# Fitting a minibinder to a STAS/SEC14 domain-containing protein

A tryptophan on a loop, lying beside a series of hydrophobic helices, was the landmark of this site. It belonged to the target, a STAS/SEC14 domain-containing protein from Lewinella, and the binder was a helical miniprotein of 67 residues. All structures and binding changes described here were computed by a predictive model, not measured.

Target sequence: MVHITEEPGTNILYTTAVGELDHDDYDRLLPVAQKIIQREGDIRWYFEMEDFDGWTAGTAWRDLKFDVRHLGDFEKVAVVGQKEWMEWATAFMKPFAEDTVKYFTLEQQADAREWVRA

Starting binder sequence: QMSLSEKIRANSPALSRFGLFVAFRAHKNGLSPEEAVEEIAEEFRGLEDDDFDFEEFLEIFKEALKQ

The two are predicted to dock like this:
């Protein structure tokens, strides 16, 4: 299940993933992201994982293909997840954490929202 | 003409996305990062089409992890 909210007048997309992300979720999500990129030229994406059960192989593949198809179109990406694995993931993800992508725990939601809005 | 590898290296969100898949799989299934990478890669090879060279992407990802 994915909850999708656009911030009016901006290139910001808020998504919250709950449970497993399926193809119906991506059928709703990717056109919204594509439209923002087409309209604004780039996108700021807040991606929150809450009680998250992961991706199917198919949905993970669609997600990766979208990112590769849109190389250079991401201005800021906030990844927000449960503390138990995000602390480990942040250390593992350090080579990929640059000015464009930042990792937050669920307790840091406000910091993540502030960063994407800045 | 910028190659796919040059484009991927210049765009950390794609690498971060794949890394997130790996981290979540490793956490959920109690795998090492290397085991999780190979599990996901095998699944992706079963789905791969001609949109981009996944094996080239995977090589770049593995290089980045060794830094």
């Amino acid at each position: 299940m994915v909850h999708i909210t656009e911030e009016p007048g901006t290139n910001i997309l808020y998504t919250t993933a709950v449970g497993e992300l399926d193809h119906d979720d991506y059928d709703r999500l990717l056109p919204v992201a594509q439209k923002i990129i087409q309209r604004e030229g780039d996108i700021r994406w807040y991606f929150e994982m809450e009680d998250f059960d992961g991706w199917t192989a198919g949905t993970a593949w669609r997600d990766l293909k979208f990112d590769v198809r849109h190389l250079g179109d991401f201005e800021k990406v906030a990844v927000v997840g449960q503390k138990e694995w995000m602390e480990w993931a942040t250390a593992f993800m350090k080579p990929f954490a640059e000015d464009t992508v930042k990792y937050f725990t669920l307790e840091q939601q406000a910091d993540a929202r502030e960063w994407v809005r800045a | 003409q910028m190659s796919l590898s040059e484009k991927i290296r210049a765009n950390s969100p794609a690498l971060s996305r794949f890394g997130l898949f790996v981290a979540f799989r490793a956490h959920k299934n109690g795998l090492s990062p290397e085991e999780a990478v190979e599990e996901i890669a095998e699944e992706f090879r079963g789905l791969e089409d001609d949109d981009f060279d996944f094996e080239e992407f995977l090589e770049i990802f593995k290089e980045a992890l060794k830094q």

That landmark was target Trp55. The binder laid its second helix across it, while its third and fourth helices and the loop between them met neighboring target helices. Each design below was made by mutating the reference, meaning the best binder so far, and was compared with it.

## 1. Ala14Asp/Gly19Phe/Phe57Tyr

Let's talk about Ala14Asp/Gly19Phe/Phe57Tyr. It was predicted to hurt binding. In helix 2, binder Asp14 traded alanine's contact with target Asp67 for packing on target Phe74 and a hydrogen bond to the backbone of target Gly72. Binder Phe19 reached target Met93 and Phe96, and binder Tyr57 stayed on target Leu64. However, binder Ser16 lost its hydrogen bonds, so the larger side chains may have displaced the helix.

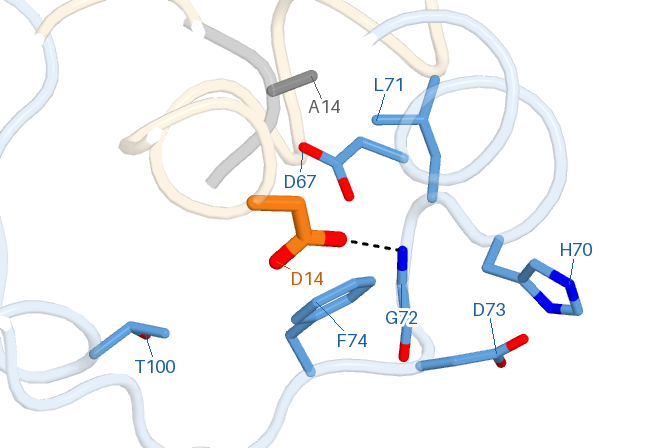
Ala14Asp near target Asp67, Gly72 and Phe74, with the old side chain gray, the new one orange and target residues blue. Dashes in these pictures mark polar contacts in a single prediction; the text counts only contacts that most of the models share.

## 2. Glu43Asp

The mutation was Glu43Asp, and predicted binding was about unchanged from the reference. Both acids packed on target Ala57 from binder helix 3. Neither formed a salt bridge with the target, which may explain why the shorter reach mattered little.

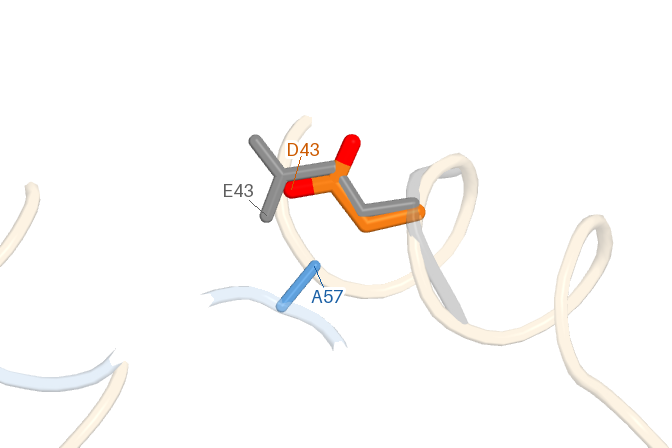
Glu43Asp beside target Ala57.

## 3. Leu20Arg/Phe21Ala/Ala23Ser

For Leu20Arg/Phe21Ala/Ala23Ser, the model expected binding to fall sharply. Binder Leu20 had sat among target Met49, Trp55, Val79 and Trp85; arginine lost the methionine and Trp55 while reaching target Tyr103. Binder Ala21 only grazed target Trp55, where phenylalanine had also covered target Ala60 and Asp63. Binder Ser23 kept target Ala89 but lost target Trp88 and Phe92. Together, the mutations probably left the middle of helix 2 too polar and too sparse for this hydrophobic surface.

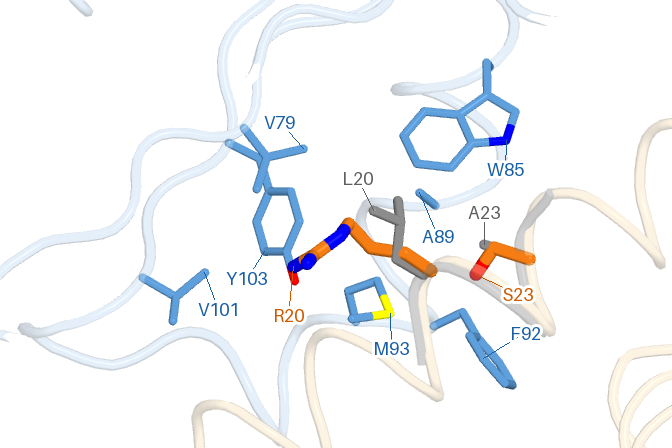
Leu20Arg and Ala23Ser among target Val79, Trp85, Ala89, Phe92 and Tyr103.

## 4. Ala23Gly/Phe44Ser/Asp51Leu

The modeled complex suggested that Ala23Gly/Phe44Ser/Asp51Leu loosened binding. Without a methyl group, binder Gly23 scarcely reached target Trp88 and Phe92. Binder Phe44, in helix 3, had spanned target Ala60, Trp61 and Leu64, but serine kept only the tryptophan. Binder Leu51 gave up aspartate's salt bridges to target Lys65 and Arg69, although binder Asp49 picked up the arginine. Any of these losses could have contributed.

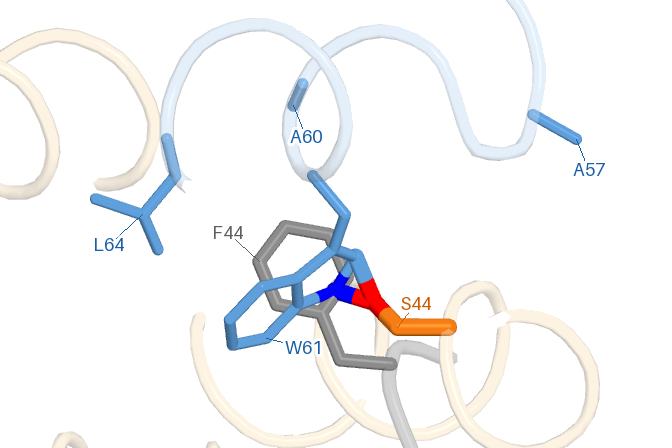
Phe44Ser beside target Ala60, Trp61 and Leu64.

## 5. Phe44Leu

Modeled next was Phe44Leu alone, and it appeared to impair binding. Leucine touched target Ala57 and Trp61 but no longer reached target Ala60 or Leu64, and some helix 2 contacts faded too. Hydrophobicity alone therefore seemed insufficient here: the broad ring probably covered the target helix in a way that neither leucine nor serine could.

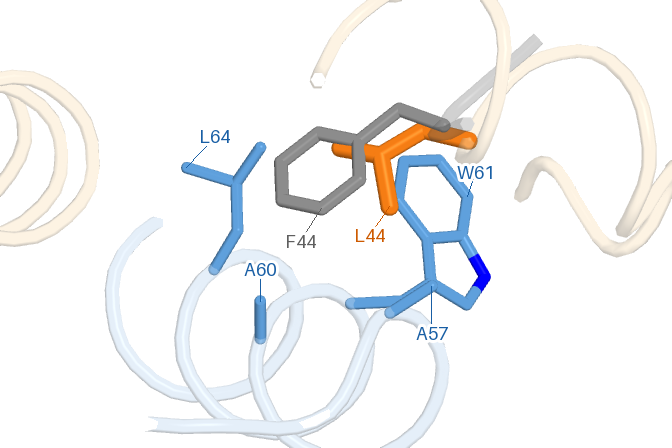
Phe44Leu with target Ala57, Ala60, Trp61 and Leu64.

## 6. Lys7Phe/Phe21Asn/Phe52Val

Lys7Phe/Phe21Asn/Phe52Val was evaluated, and the prediction was unfavorable. In helix 1, binder Phe7 made no lasting contact where lysine had rested on target Leu71. Binder Asn21 held only target Trp55. Binder Val52, in the loop before helix 4, kept target Trp61, Lys65 and Val68 but lost target Leu64, as did binder Phe18. Removing two interface rings plausibly left gaps, though their effects could not be separated.

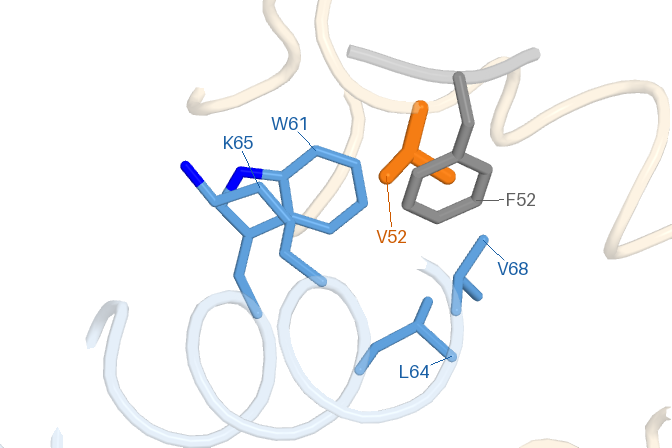
Phe52Val with target Trp61, Leu64, Lys65 and Val68.

## 7. Gly19Val/Lys28Arg/Leu47Val

Consider Gly19Val/Lys28Arg/Leu47Val, which was predicted to hurt binding. Binder Val19 packed on target Ala89, Phe92 and Met93, a surface glycine had merely skimmed. Binder Arg28 preserved the hydrogen bond to the backbone of target Asp53. Binder Val47 still touched target Trp61 but lost its backbone hydrogen bond there, along with its contact to target Ala57. As with Phe19 earlier, the hydrogen bonds of binder Ser16 were disturbed, hinting that position 19 had little room to spare.

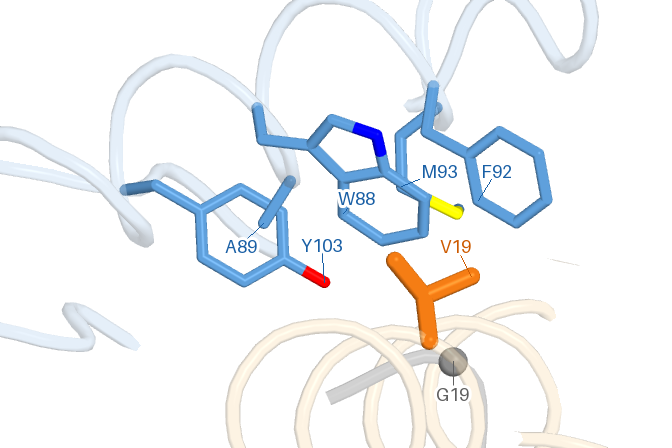
Gly19Val facing target Ala89, Phe92 and Met93.

## 8. Phe24Trp

With the mutation Phe24Trp, computed binding stayed level with the reference. Either ring, projecting from helix 2, lay against the target loop from Phe52 to Trp55 and against target Trp85. The larger indole found no new partner, so phenylalanine apparently already covered the useful surface.

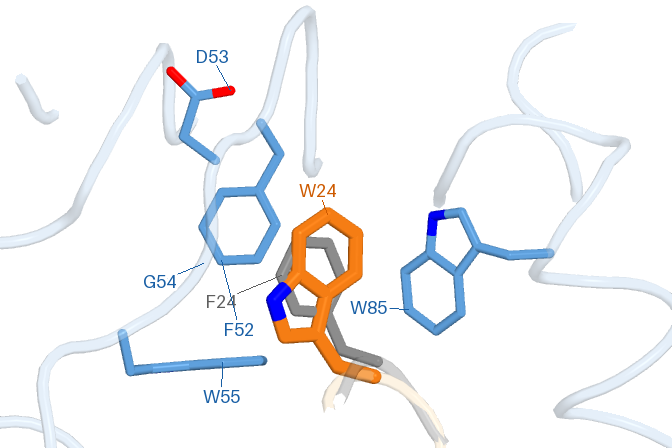
Phe24Trp against target Phe52, Asp53, Gly54, Trp55 and Trp85.

## 9. Val22Ile/Glu43Asn/Phe57Tyr

For Val22Ile/Glu43Asn/Phe57Tyr, the model expected binding to fall. Binder Ile22 lost valine's contact with target Phe92, binder Asn43 stayed on target Ala57, and binder Tyr57, in helix 4, touched target Val68 as well as Leu64. Elsewhere, binder Arg17 and Phe21 stopped packing on target Asp63, and binder Phe24 left target Trp55. These conservative mutations may have unsettled helix 2, but the contacts did not identify which was responsible.

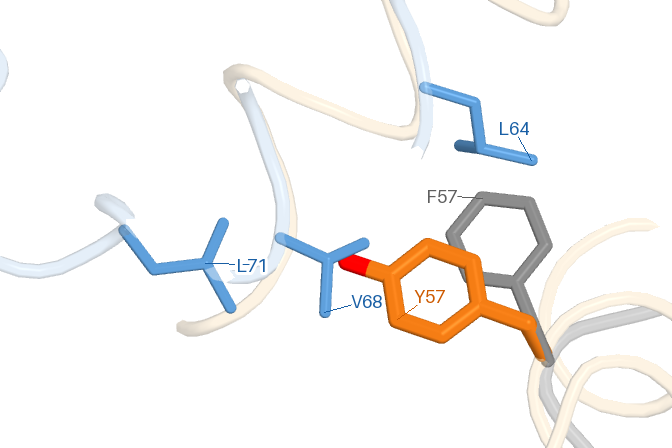
Phe57Tyr near target Leu64, Val68 and Leu71.

## 10. Leu15Trp/Arg17Ile/Phe52Ile

The modeled complex suggested that Leu15Trp/Arg17Ile/Phe52Ile weakened binding. Binder Arg17 had formed salt bridges with target Asp63 and Asp67, and isoleucine, being short and uncharged, could not replace them. Binder Trp15 touched only target Phe96, as leucine had, while binder Ile52 lost target Lys65. Leaving the target's acidic pair without its partner was a likely cost, though it was not tested alone.

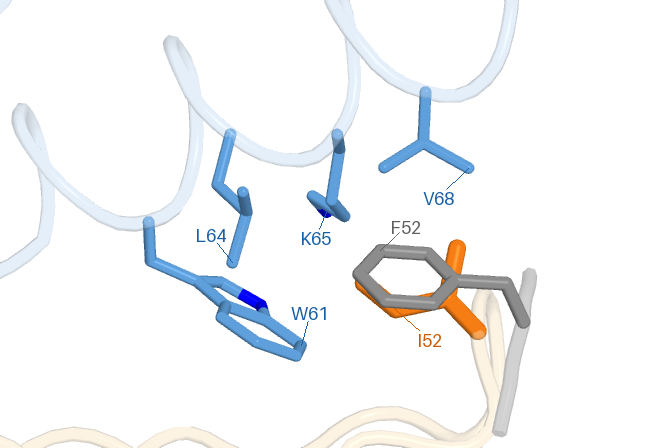
Phe52Ile beside target Trp61, Leu64, Lys65 and Val68.

## 11. Arg17Lys/Phe18Arg/Leu47Glu

Here Arg17Lys/Phe18Arg/Leu47Glu was modeled, and it appeared to impair binding severely. The model could not place the binder reliably, so the new contacts could not be read. In the reference, binder Phe18 had packed on target Leu64, and binder Leu47 on target Ala57 and Trp61. Putting charges at these hydrophobic positions seemed a likelier cause than the exchange at binder position 17, which preserved its charge.

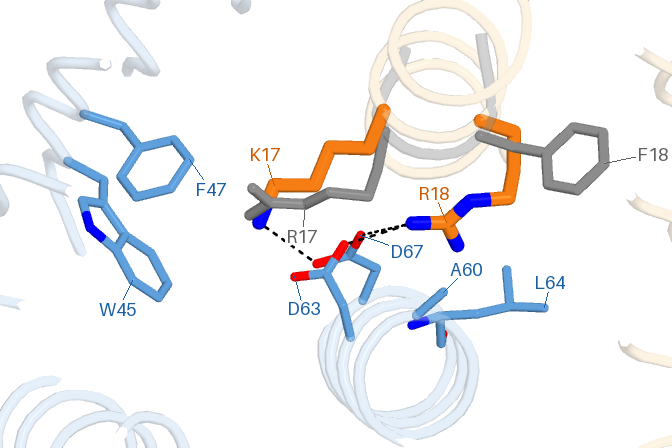
Arg17Lys and Phe18Arg with target Asp63, Leu64 and Asp67.

## 12. Leu15Met

Leu15Met was evaluated, and the prediction was neutral. Near the start of binder helix 2, methionine packed on target Phe96 just as leucine had. Binder Pro13 lost contact with target Thr100 and Val101 at no evident cost. One flexible hydrophobic side chain seemed to serve about as well as the other.

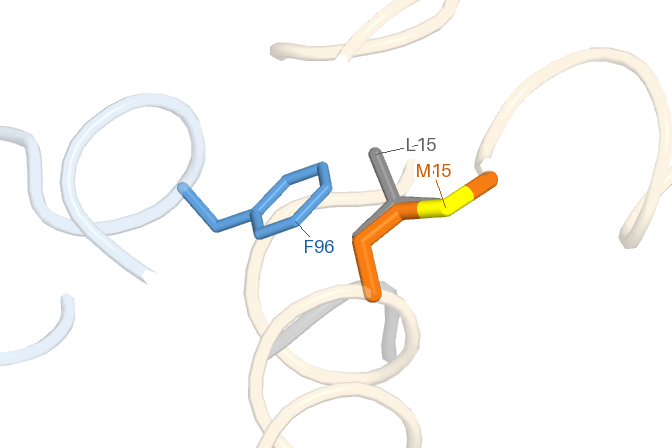
Leu15Met against target Phe96.

## 13. Asn11Tyr/Glu48Gly/Leu65Gln

Now take Asn11Tyr/Glu48Gly/Leu65Gln. It was not predicted to change binding appreciably. Binder Tyr11, in the loop before helix 2, kept target Leu71 and added target Val68. Binder Gly48 gave up target Trp61, and binder Gln65 kept target Phe92 but lost target Phe96. Either these peripheral contacts mattered little or the gains and losses canceled.

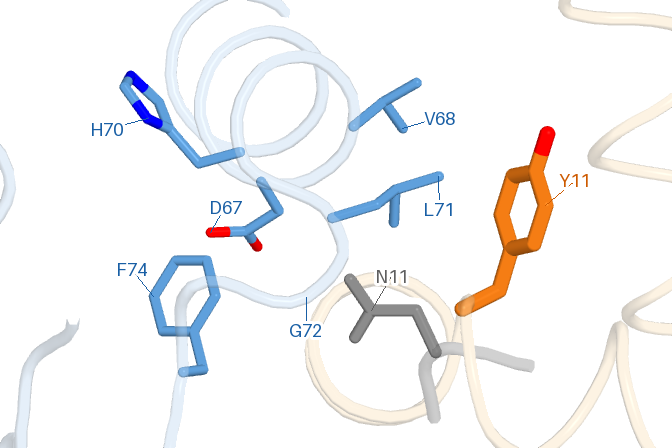
Asn11Tyr near target Val68 and Leu71.

## 14. Ser16Ala

The mutation Ser16Ala left predicted binding essentially where it was. Alanine still packed on target Val101 but lacked serine's hydrogen bonds to target Tyr103 and the backbone of target Phe96. Those bonds thus seemed dispensable, perhaps because they only repaid the cost of taking a hydroxyl out of water. Their disruption in earlier designs was more likely a sign of a shifted helix than the cause of the lower predictions.

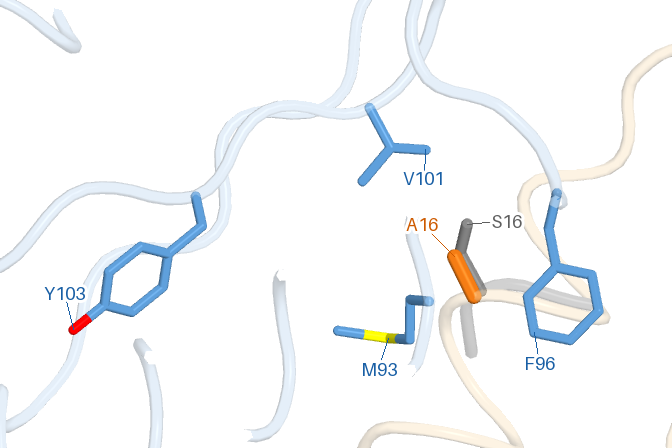
Ser16Ala with target Phe96, Val101 and Tyr103.

## 15. Leu65Ile

For Leu65Ile, the model expected binding to hold. At the end of binder helix 4, both isomers packed on target Phe92 and Phe96. Glutamine had also been tolerated within a combined design, so this position appeared undemanding.

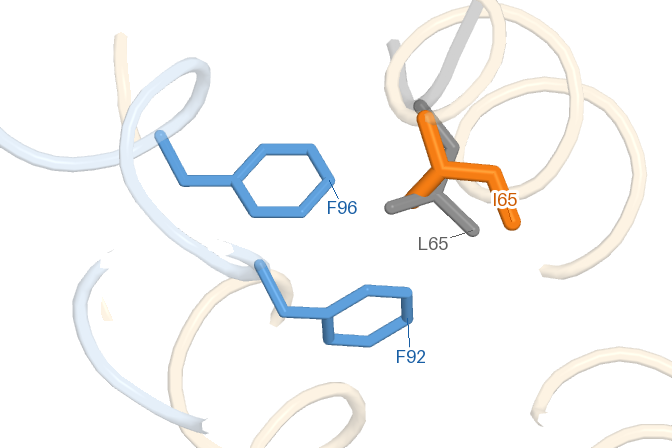
Leu65Ile beside target Phe92 and Phe96.

## 16. Ala14Pro/Arg17Lys/Ala26Met

The modeled complex suggested that Ala14Pro/Arg17Lys/Ala26Met tightened binding, and this design became the reference. Binder Pro14 kept target Asp67 and added target Val68 and Leu71; proline is usually well tolerated in a helix's first turn, where its missing amide hydrogen costs little. Binder Lys17 preserved the salt bridges to target Asp63 and Asp67. Binder Met26 extended from target Trp88 onto target Phe92.

Extra hydrophobic packing at both ends of helix 2 was a plausible explanation, although no mutation was isolated. The result also suggested that lysine alone had not caused the drop in design 11.

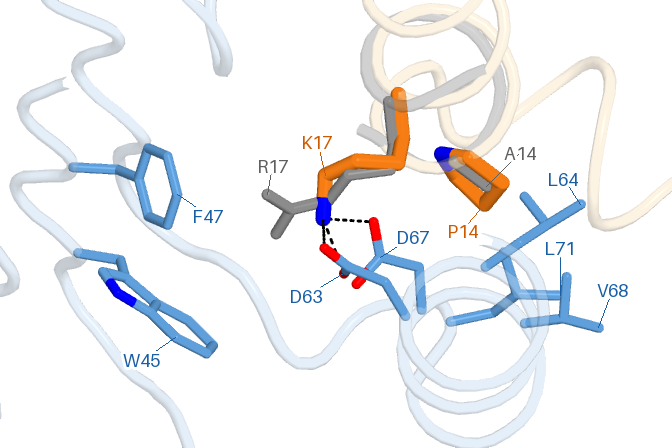
Arg17Lys and Ala14Pro with target Asp63, Asp67, Val68 and Leu71.

## 17. Asn11His/Leu15Val/Asp51Met

Asn11His/Leu15Val/Asp51Met was modeled on the new reference and appeared to leave binding unaffected. Binder His11 packed on target Gly72, replacing asparagine's hydrogen bond to that backbone and its contact with target Leu71. Binder Val15 stayed on target Phe96. Binder Met51 exchanged salt bridges for packing along target Lys65, Val68 and Arg69. That packing may have compensated, whereas Leu51 in design 4 had hardly engaged the target. These mutations were not carried forward.

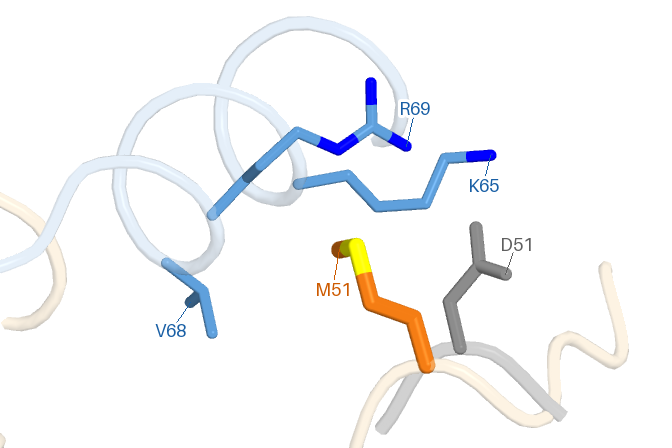
Asp51Met beside target Lys65, Val68 and Arg69.

## 18. Pro13Tyr

Pro13Tyr was evaluated, and the prediction was favorable, making it the new reference. Proline had packed on target Phe74, Thr100 and Val101. Tyrosine gave up the threonine but reached target Asp67 and Val77, and it formed a backbone hydrogen bond with target Glu98. As the only mutation, it accounted for the predicted gain, probably because its long aromatic side chain filled space that proline could not reach.

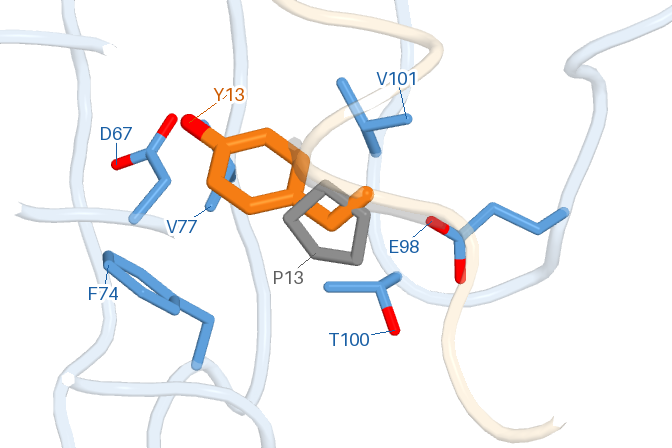
Pro13Tyr among target Asp67, Phe74, Val77, Glu98 and Val101.

## 19. Ser16Val/Leu20Lys/Met26Val

Let's turn to Ser16Val/Leu20Lys/Met26Val. It was predicted to hurt binding, so the reference stood. Binder Val16 packed broadly, including on target Met93, Phe96 and Val101, while binder Val26 lost target Phe92. Binder Lys20 gained a salt bridge with target Asp63 but abandoned target Met49, Val79, Trp85 and Met93. As with arginine in design 3, a charge at this position probably suited the hydrophobic pocket poorly, even with a partner nearby.

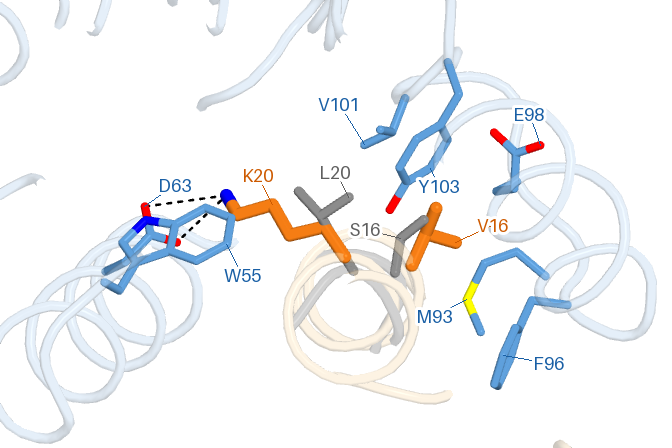
Leu20Lys and Ser16Val with target Trp55, Asp63, Met93, Phe96 and Tyr103.

## What the target favored

The best design was design 18, which carried Pro13Tyr/Ala14Pro/Arg17Lys/Ala26Met. Its predicted binding was far better than the starting binder's, and its interface was modeled with confidence.

Final binder sequence: QMSLSEKIRANSYPLSKFGLFVAFRMHKNGLSPEEAVEEIAEEFRGLEDDDFDFEEFLEIFKEALKQ

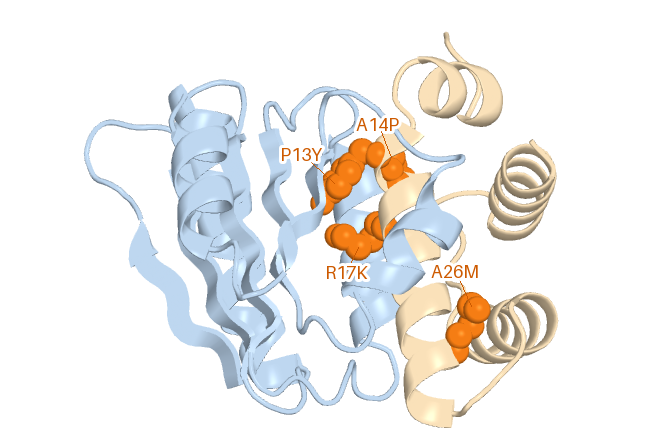
The final complex, with the target pale blue, the binder pale orange and side chains that differ from the start as orange spheres.

Binder helix 2 carried most of the interface. The predictions favored tyrosine at binder position 13, against target Phe74 and Val77, and a positive charge at 17, facing target Asp63 and Asp67. They favored leucine at 20 and aromatic rings at 21 and 24, all around target Trp55, with small residues at 19 and 23. Binder Pro14 and Met26 were favored as part of a combination.

On the neighboring patch, around target Trp61 and Leu64, the predictions favored binder Phe44, Leu47 and Phe52, with the ring at 44 best supported because it was tested alone. Binder positions 11, 15, 16, 43, 48, 51 and 65 tolerated at least some change.

The predictions argued against charges at binder positions 18, 20 and 47, added bulk at 19, loss of the charge at 17, and smaller replacements for the rings at 21, 44 and 52. Most of those warnings came from combined mutations. Overall, the predictions favored a binder that filled the target's hydrophobic surfaces and placed a basic side chain beside its acidic pair.